The target is a putative hydrolase from Streptococcus, and the sequence used here may represent only one of its domains. The binding site is a largely helical surface where several glutamates surround small hydrophobic patches. The binder is a nanobody of 113 residues, numbered sequentially along its chain rather than by an antibody scheme.

Target sequence: MKILQEARDFVYAELKDEMSGHDWWHIVRVTNIAVEIAKQERADVFICELAALLHDIADGKLNESEEVGLQKVEQWLQNHQASEAEIAHVLEIVSTMSFKGDHQQKNISTLEGKIVQDADRLERLE

Starting design: QVQLQESGGGLVQPGGSLRLSCAASGTTVSKHYMGWYRQAPGKERELVASISSNGGTYYAESVEGRFTISRDNVKNTLYLQMNSLKPEDTAMYYCRDIIKQSWGQGTQVTVSS

Modelled complex:
Amino acid sequence: MKILQEARDFVYAELKDEMSGHDWWHIVRVTNIAVEIAKQERADVFICELAALLHDIADGKLNESEEVGLQKVEQWLQNHQASEAEIAHVLEIVSTMSFKGDHQQKNISTLEGKIVQDADRLERLE
Amino acid sequence: QVQLQESGGGLVQPGGSLRLSCAASGTTVSKHYMGWYRQAPGKERELVASISSNGGTYYAESVEGRFTISRDNVKNTLYLQMNSLKPEDTAMYYCRDIIKQSWGQGTQVTVSS
């Protein structure tokens, strides 16, 4: 899908100047894990891949605040013509994942959201 | 501080209508991705409807055609118009500012004969 390649290019550009490529490899590994689980669970692979690619864009590492990061993700999706359903689903996933270091994580309501969160957790254990 | 206060819930017969309101302070409803969620007893909270900063809307399949999300920028208030209500719509309904990651306290909707 064209939007998935556009997301890879966007995220690579956002991460390359901050880290010598280490944060980019995190994204690659999380995305690959999420796609594999999504295929096994017969979930929406596209939503899982897109959310996994974008999940760290909202992180405070790249932004003045998580709010700025979430607005960046929303605007990016709108500018790349994601459907309203895709935008709603990806933002739900990314917003619930943006509570890094917080033990009070909120419940994720969709299968795709649980998959991406599990993929991120698995990659961090490695 | 973001504060979201839901109102307009209540008891209604099947086929009836309700309009939920979410009055906001400390945030601007028209500038943020806003959503209505619901949680039935024993179930996880689910997204019912959302409205993006540019006005694009999303509806869960179970409510599409029956529910309408909207906002009033002057009153800084988010709305959910719920028509043709069914017993399965019974839940606590919550307003959420998805960008601020803020929740309201909820308003109960009960659809019963």

At the outset, the binder's CDR1 loop places Tyr33 against target Glu74, Ile87, Ala88 and Leu91. In CDR2, Tyr58 rests on target Glu84, Ala85 and Ala88, while CDR3 reaches from target Glu67 to Phe99. All structures and outcomes below are computer predictions, not laboratory measurements. Each step mutates the working design, the best found so far, and is compared with it.

## Step 1: CDR2 and CDR3

Gly56Ala/Ile99Asp/Lys100Glu gives a large predicted loss, with no reliable binding pose. In the working design, binder Ile99 lies against target Glu67, Leu70 and Gln71, and Lys100 forms a salt bridge with that same glutamate. Two new carboxylates here would probably be repelled, although the three mutations cannot be judged separately.

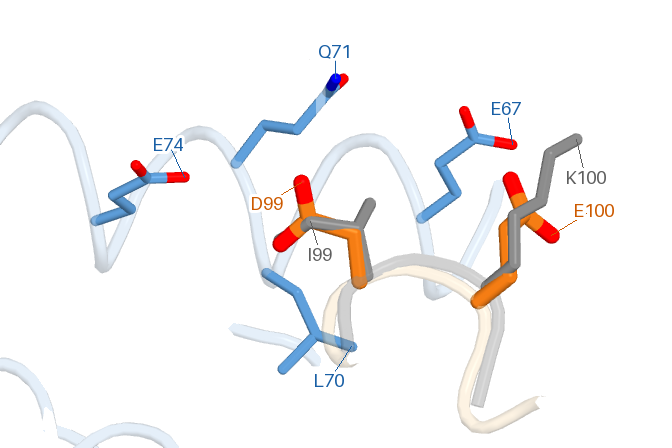
Ile99Asp and Lys100Glu overlaid on the earlier pose near target Glu67, Leu70 and Gln71, with old side chains gray, new ones orange and target residues blue. Throughout, dashed lines are the polar contacts of just the one model drawn; the description keeps to bonds found in a majority of the models.

## Step 2: CDR1

With Tyr33Arg, computed binding goes up, and this becomes the working design. Arginine gives up the tyrosine's contacts with target Ile87 and Ala88, but still touches Glu74 and Leu91 and forms salt bridges with Glu74 and Glu84. Charge pairing plausibly outweighs the lost packing. Elsewhere, binder Ser53 loses its hydrogen bonds to target Glu74, while the framework gains contacts with target Ser109.

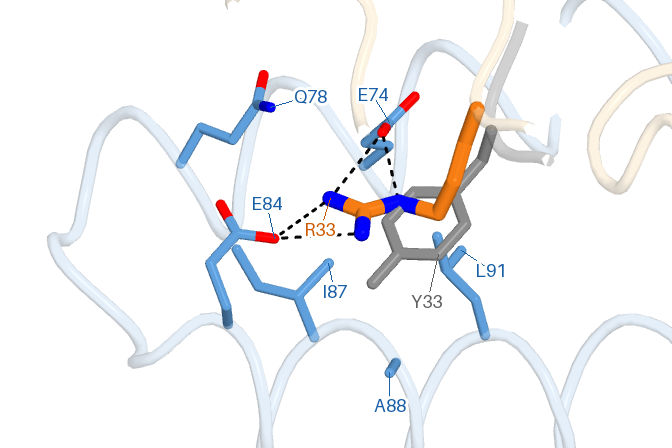
Tyr33Arg among target Glu74, Glu84, Ala88 and Leu91.

## Step 3: CDR2

Asn54Glu/Gly56Asn is a poorer predicted binder and is discarded. Both positions previously only grazed the target. Now binder Glu54 hydrogen-bonds to target Gln78, and Asn56 presses against target Glu84. These added contacts do not explain the loss, though extra negative charge near an acidic surface may contribute.

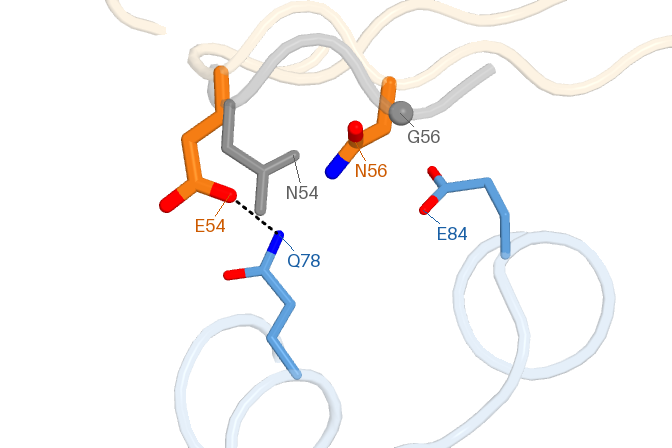
Asn54Glu and Gly56Asn beside target Gln78 and Glu84.

## Step 4: CDR2 and CDR3

Tyr58Leu/Lys100Leu/Gln101Leu scores far below the working design. Binder Leu58 retains only target Ala85 of the tyrosine's three partners, and Leu100 touches target Glu67 without a salt bridge. Leu101 adds contact with target Phe99 but cannot keep the glutamine's hydrogen bond to Glu66. The binder's framework salt bridge, from Glu44 to target Lys114, also disappears, leaving several possible causes.

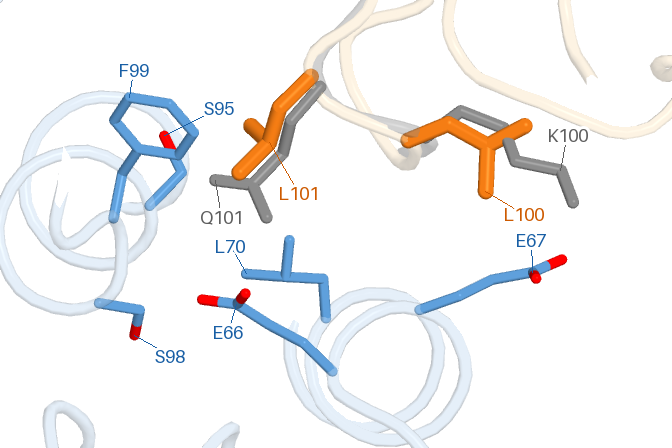
Gln101Leu and Lys100Leu near target Glu66, Glu67, Leu70 and Phe99.

## Step 5: CDR3

Arg96Glu/Lys100Ile leaves predicted binding about the same and is not kept. Reversing the charge at binder position 96 exchanges a salt bridge with target Glu92 for one with target Lys106. Ile100 hardly reaches target Glu67. Either the new ion pair compensates, or neither original bridge is essential.

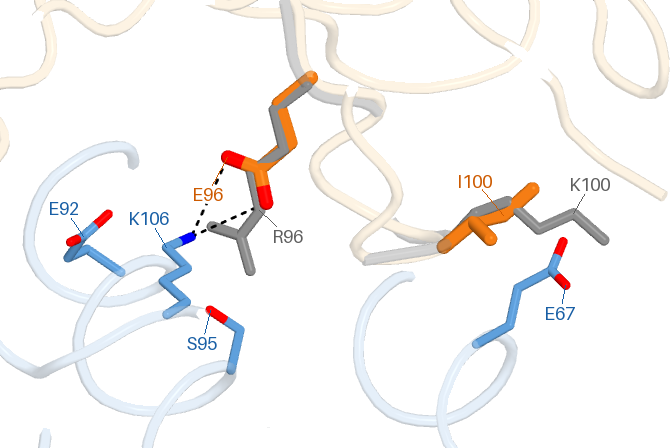
Arg96Glu and Lys100Ile with target Glu67, Glu92 and Lys106.

## Step 6: CDR1 and CDR3

Arg33Asn/Arg96Glu is expected to be a much weaker binder, and no dependable pose emerges. The two arginines had paired with target Glu74, Glu84 and Glu92. Since binder Glu96 was tolerated in step 5, suspicion falls on the short, polar Asn33, or on removing both positive charges together.

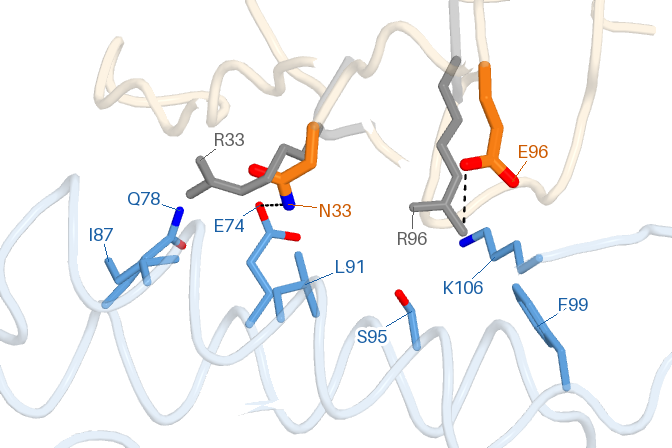
Arg33Asn and Arg96Glu shown with target Glu74, Leu91 and Lys106.

## Step 7: CDR2 and CDR3

For Tyr58Glu/Ile98Leu/Ile99Leu, computed binding falls sharply and the pose is uncertain. Binder Ile98 had only brushed target Leu70, whereas Ile99 was well packed. Both leucines preserve hydrophobicity while altering shape. Glu58 is the more drastic change, replacing an aromatic ring with a negative charge beside target Glu84, so it is a likely but unproven cause.

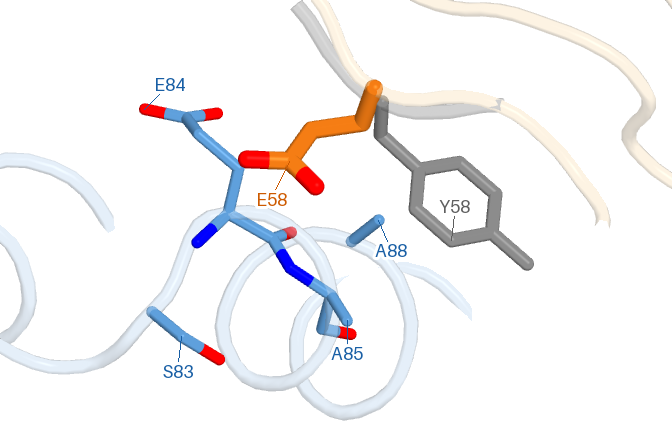
Tyr58Glu overlaid on the earlier pose beside target Glu84, Ala85 and Ala88.

## Step 8: CDR1, CDR2 and CDR3

His32Lys/Gly56Ser/Gln101Ile brings a large predicted loss. Binder Lys32 turns a hydrogen bond with target Glu67 into a salt bridge, and Ser56 meets target Glu84. However, Ile101 exchanges contacts with target Glu66, Leu70 and Ser95 for Phe99 alone. Binder Tyr37 also loses its hydrogen bond to target Glu92, and Tyr58 leaves target Ala88. A new salt bridge does not guarantee a better overall fit.

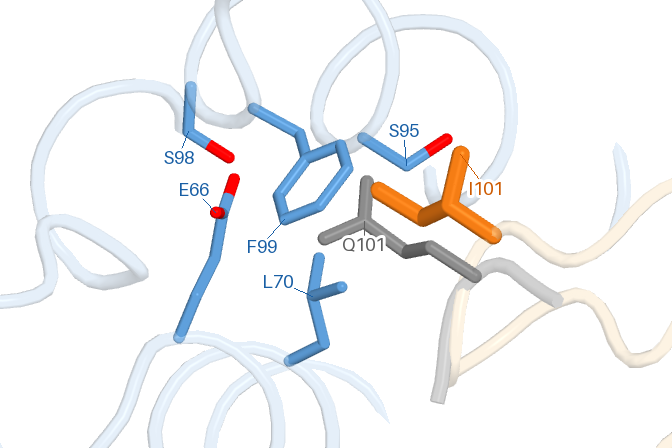
Gln101Ile near target Glu66, Leu70, Ser95 and Phe99.

## Step 9: CDR3

Ile99His/Gln101Tyr scores level with the working design, which is retained. Binder His99 keeps the packing against target Leu70 and Gln71 and trades contact with Glu67 for a hydrogen bond to Glu74. Tyr101 gives up target Glu66 and Leu70 but hydrogen-bonds to the backbone of Ser95. These exchanges appear to balance.

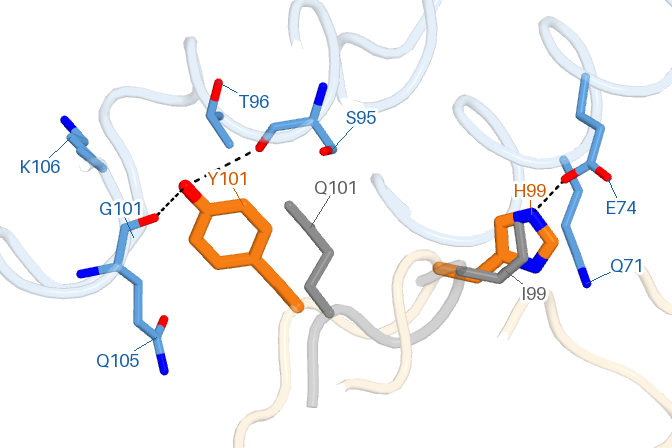
Gln101Tyr and Ile99His with target Gln71, Glu74 and Ser95.

## Step 10: CDR2

Tyr58Asp alone is a poorer predicted binder. The aspartate still touches target Ala85 and Ala88 but no longer Glu84, consistent with a shorter side chain and repulsion between like charges. The effects spread: binder Tyr37 and Arg96 both lose their polar bonds to target Glu92. The tyrosine may therefore help seat the whole binder.

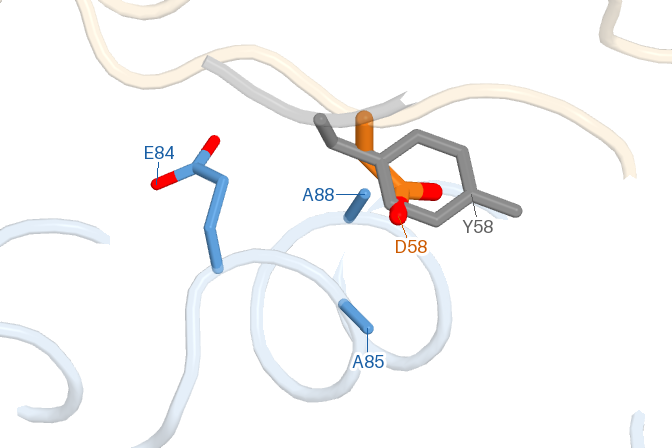
Tyr58Asp facing target Glu84, Ala85 and Ala88.

## Step 11: CDR2 and CDR3

Ser50Arg/Gly56Tyr/Ile99Ala scores far below the working design and yields no convincing pose. Binder Ser50 and Gly56 had lain just within reach of target Ala88 and Glu84, respectively. Bulky replacements may crowd that helix, while Ala99 removes most of the side chain that covered target Leu70 and Gln71.

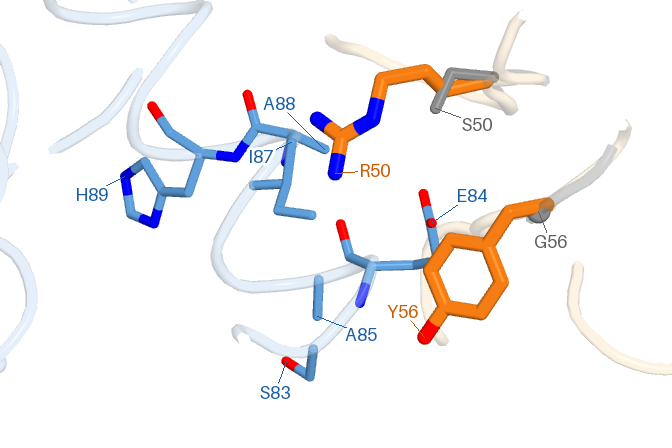
Gly56Tyr and Ser50Arg overlaid on the earlier pose near target Glu84 and Ala88.

## Step 12: CDR2 and CDR3

Thr57Ile/Gln101Met is expected to be a stronger binder, and both mutations are carried forward. Binder position 57 makes only marginal contact with target Glu84 before and after. Met101 loses the hydrogen bond to target Glu66 and settles against Phe99, while the framework loses bonds to target Lys114 and Ser109.

Leucine and isoleucine also reached target Phe99, in variants that fared badly, so that contact alone cannot explain the gain. Methionine's flexible, unbranched chain may fit better, but its effect is not separated from that of Ile57.

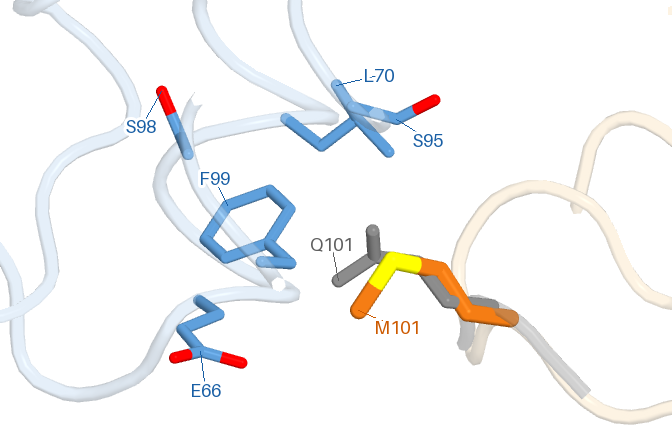
Gln101Met beside target Glu66, Leu70, Ser95 and Phe99.

## Step 13: CDR2

Ser52Gly/Asn54Tyr/Tyr58Val produces a large predicted loss. Binder Gly52 remains at the fringe near target Glu74, and Tyr54 gains packing on target Gln75 and Gln78. Val58 no longer reaches target Ala88, and binder Tyr37 stops packing on target Glu92. Several polar bonds return elsewhere, so the contacts explain the drop only partly. Losing the ring at position 58 and loosening the loop with glycine are both possible causes.

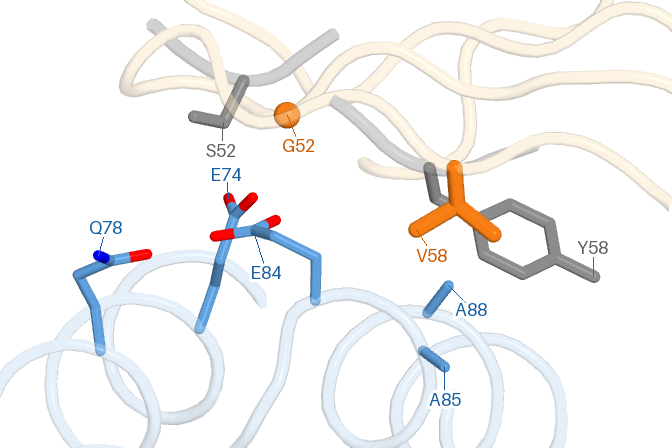
Tyr58Val and Ser52Gly with target Glu74, Glu84, Ala85 and Ala88.

## Step 14: CDR1 and CDR3

Arg33Leu/Arg96Tyr/Ile98Phe gives a predicted gain and becomes the working design. Binder Leu33 keeps contact with target Leu91, Tyr96 hydrogen-bonds to target Ser95, and Phe98 spreads over target Ala88, Leu91 and Glu92, where isoleucine had merely skimmed Leu70. The arginines' salt bridges vanish, but binder Ser53 regains its hydrogen bonds to target Glu74, and Glu44 again pairs with target Lys114.

Burying the hydrophobic patch around target Leu91 plausibly repays the lost ion pairs, compensation that step 6 lacked. The credit belongs to the three mutations together.

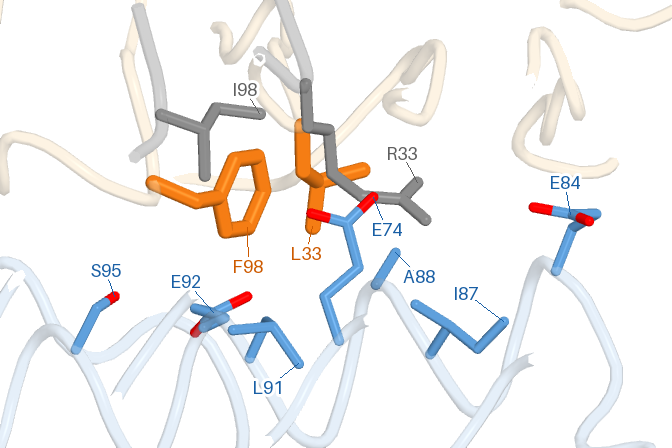
Arg33Leu and Ile98Phe around target Ala88, Leu91 and Glu92.

## Step 15: CDR3

With Ile99Asn/Lys100His, computed binding goes down steeply. Binder Asn99 still touches target Glu67 and Leu70 but loses Gln71, and His100 offers Glu67 a hydrogen bond in place of a salt bridge. Binder Met101 also slips off target Leu70. Because removing Lys100 was tolerated in step 5, poorer coverage of that leucine may matter more.

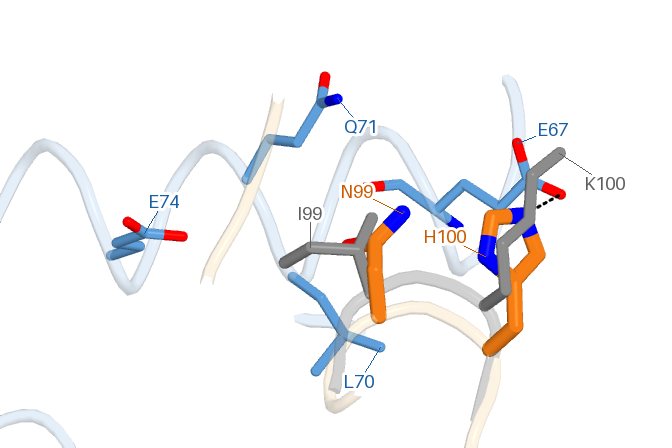
Ile99Asn and Lys100His near target Glu67, Leu70 and Gln71.

## Step 16: CDR2

Tyr58Phe makes no clear difference to predicted binding, so tyrosine stays. Both rings rest on target Glu84 and Ala85, and new hydrogen bonds from binder Leu33 and Ser52 bring no net benefit. This single mutation suggests that the hydroxyl is dispensable when the ring is preserved.

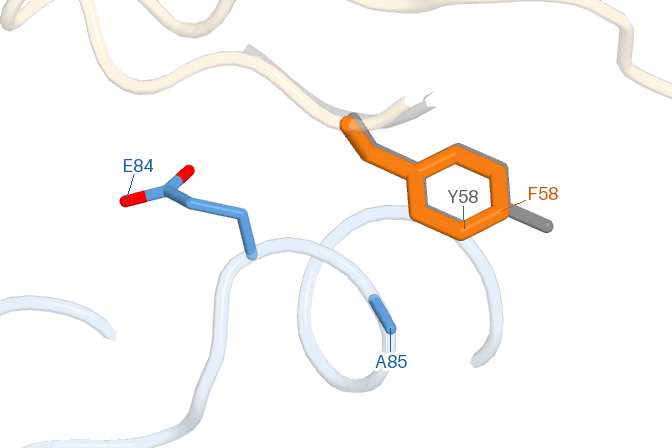
Tyr58Phe against target Glu84 and Ala85.

## Step 17: CDR1, CDR2 and CDR3

His32Tyr/Tyr58Thr/Tyr96Trp is expected to be a weaker binder. Binder Tyr32 adds a hydrogen bond to target Glu67 and closer contact with Gln71. Thr58 touches the same target residues as tyrosine, though with less surface to offer. Trp96 loses the hydrogen bond to target Ser95 and scarcely contacts it. Either of the last two mutations could account for the decline.

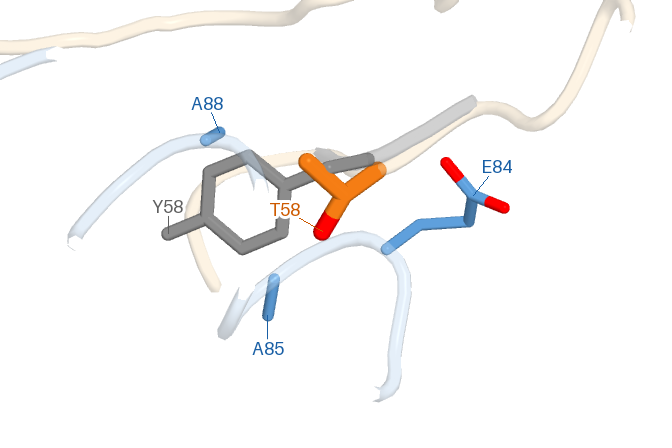
Tyr58Thr beside target Glu84, Ala85 and Ala88.

## Step 18: CDR3

Tyr96Leu scores below the working design. Leucine cannot hydrogen-bond to target Ser95 and finds no stable contact of its own, while binder Met101 loses its packing on target Leu70. This isolated mutation supports a role for the tyrosine's reach and hydroxyl, perhaps also in positioning the loop.

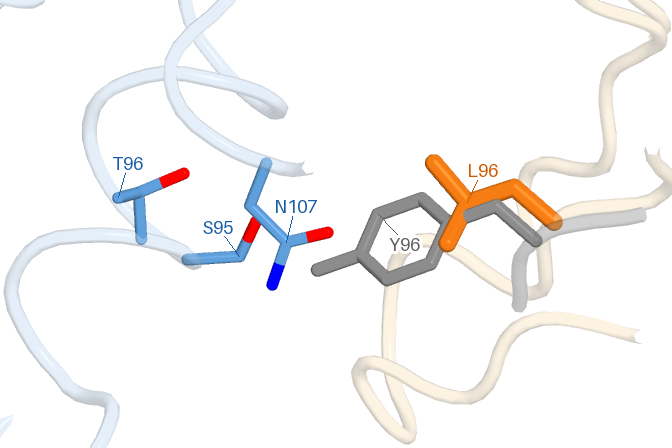
Tyr96Leu near target Ser95, Thr96 and Asn107.

## The final design

The best design is the one from step 14, carrying Tyr33Leu/Thr57Ile/Arg96Tyr/Ile98Phe/Gln101Met relative to the start. It is expected to be a much stronger binder than the starting nanobody, and its interface is modelled with confidence.

Final design: QVQLQESGGGLVQPGGSLRLSCAASGTTVSKHLMGWYRQAPGKERELVASISSNGGIYYAESVEGRFTISRDNVKNTLYLQMNSLKPEDTAMYYCYDFIKMSWGQGTQVTVSS

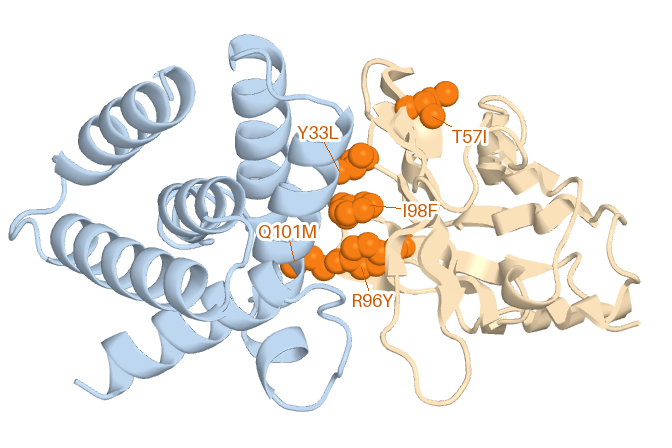
The final complex, with the target pale blue, the binder pale orange and side chains that differ from the start shown as orange spheres.

The predictions favor hydrophobic cover for two target patches. Binder Leu33 and Phe98 share target Leu91, with the ring extending over Ala88 and Glu92. Binder Ile99 and Met101 share target Leu70, with the methionine also meeting Glu66 and Ser95 in the final model. Position 99 seems to need bulk and a suitable shape, since histidine is the only replacement seen without a predicted loss. Position 58 favors an aromatic ring against target Glu84 and Ala85.

Polar contacts surround this core. Binder Tyr96 hydrogen-bonds to target Ser95, Tyr37 to target Glu92, and Ser53 to target Glu74 and Gln78. Binder Lys100 and Glu44 pair with target Glu67 and Lys114, although individual salt bridges appear replaceable.

The predictions argue against acidic side chains facing target Glu67 or Glu84, nonaromatic residues at binder position 58, and small ones at position 99. Every variant replacing binder Gly56 also scores lower, though always alongside other mutations. Overall, the modelled site favors close nonpolar packing with well-placed hydrogen bonds over simply matching every glutamate with a positive charge.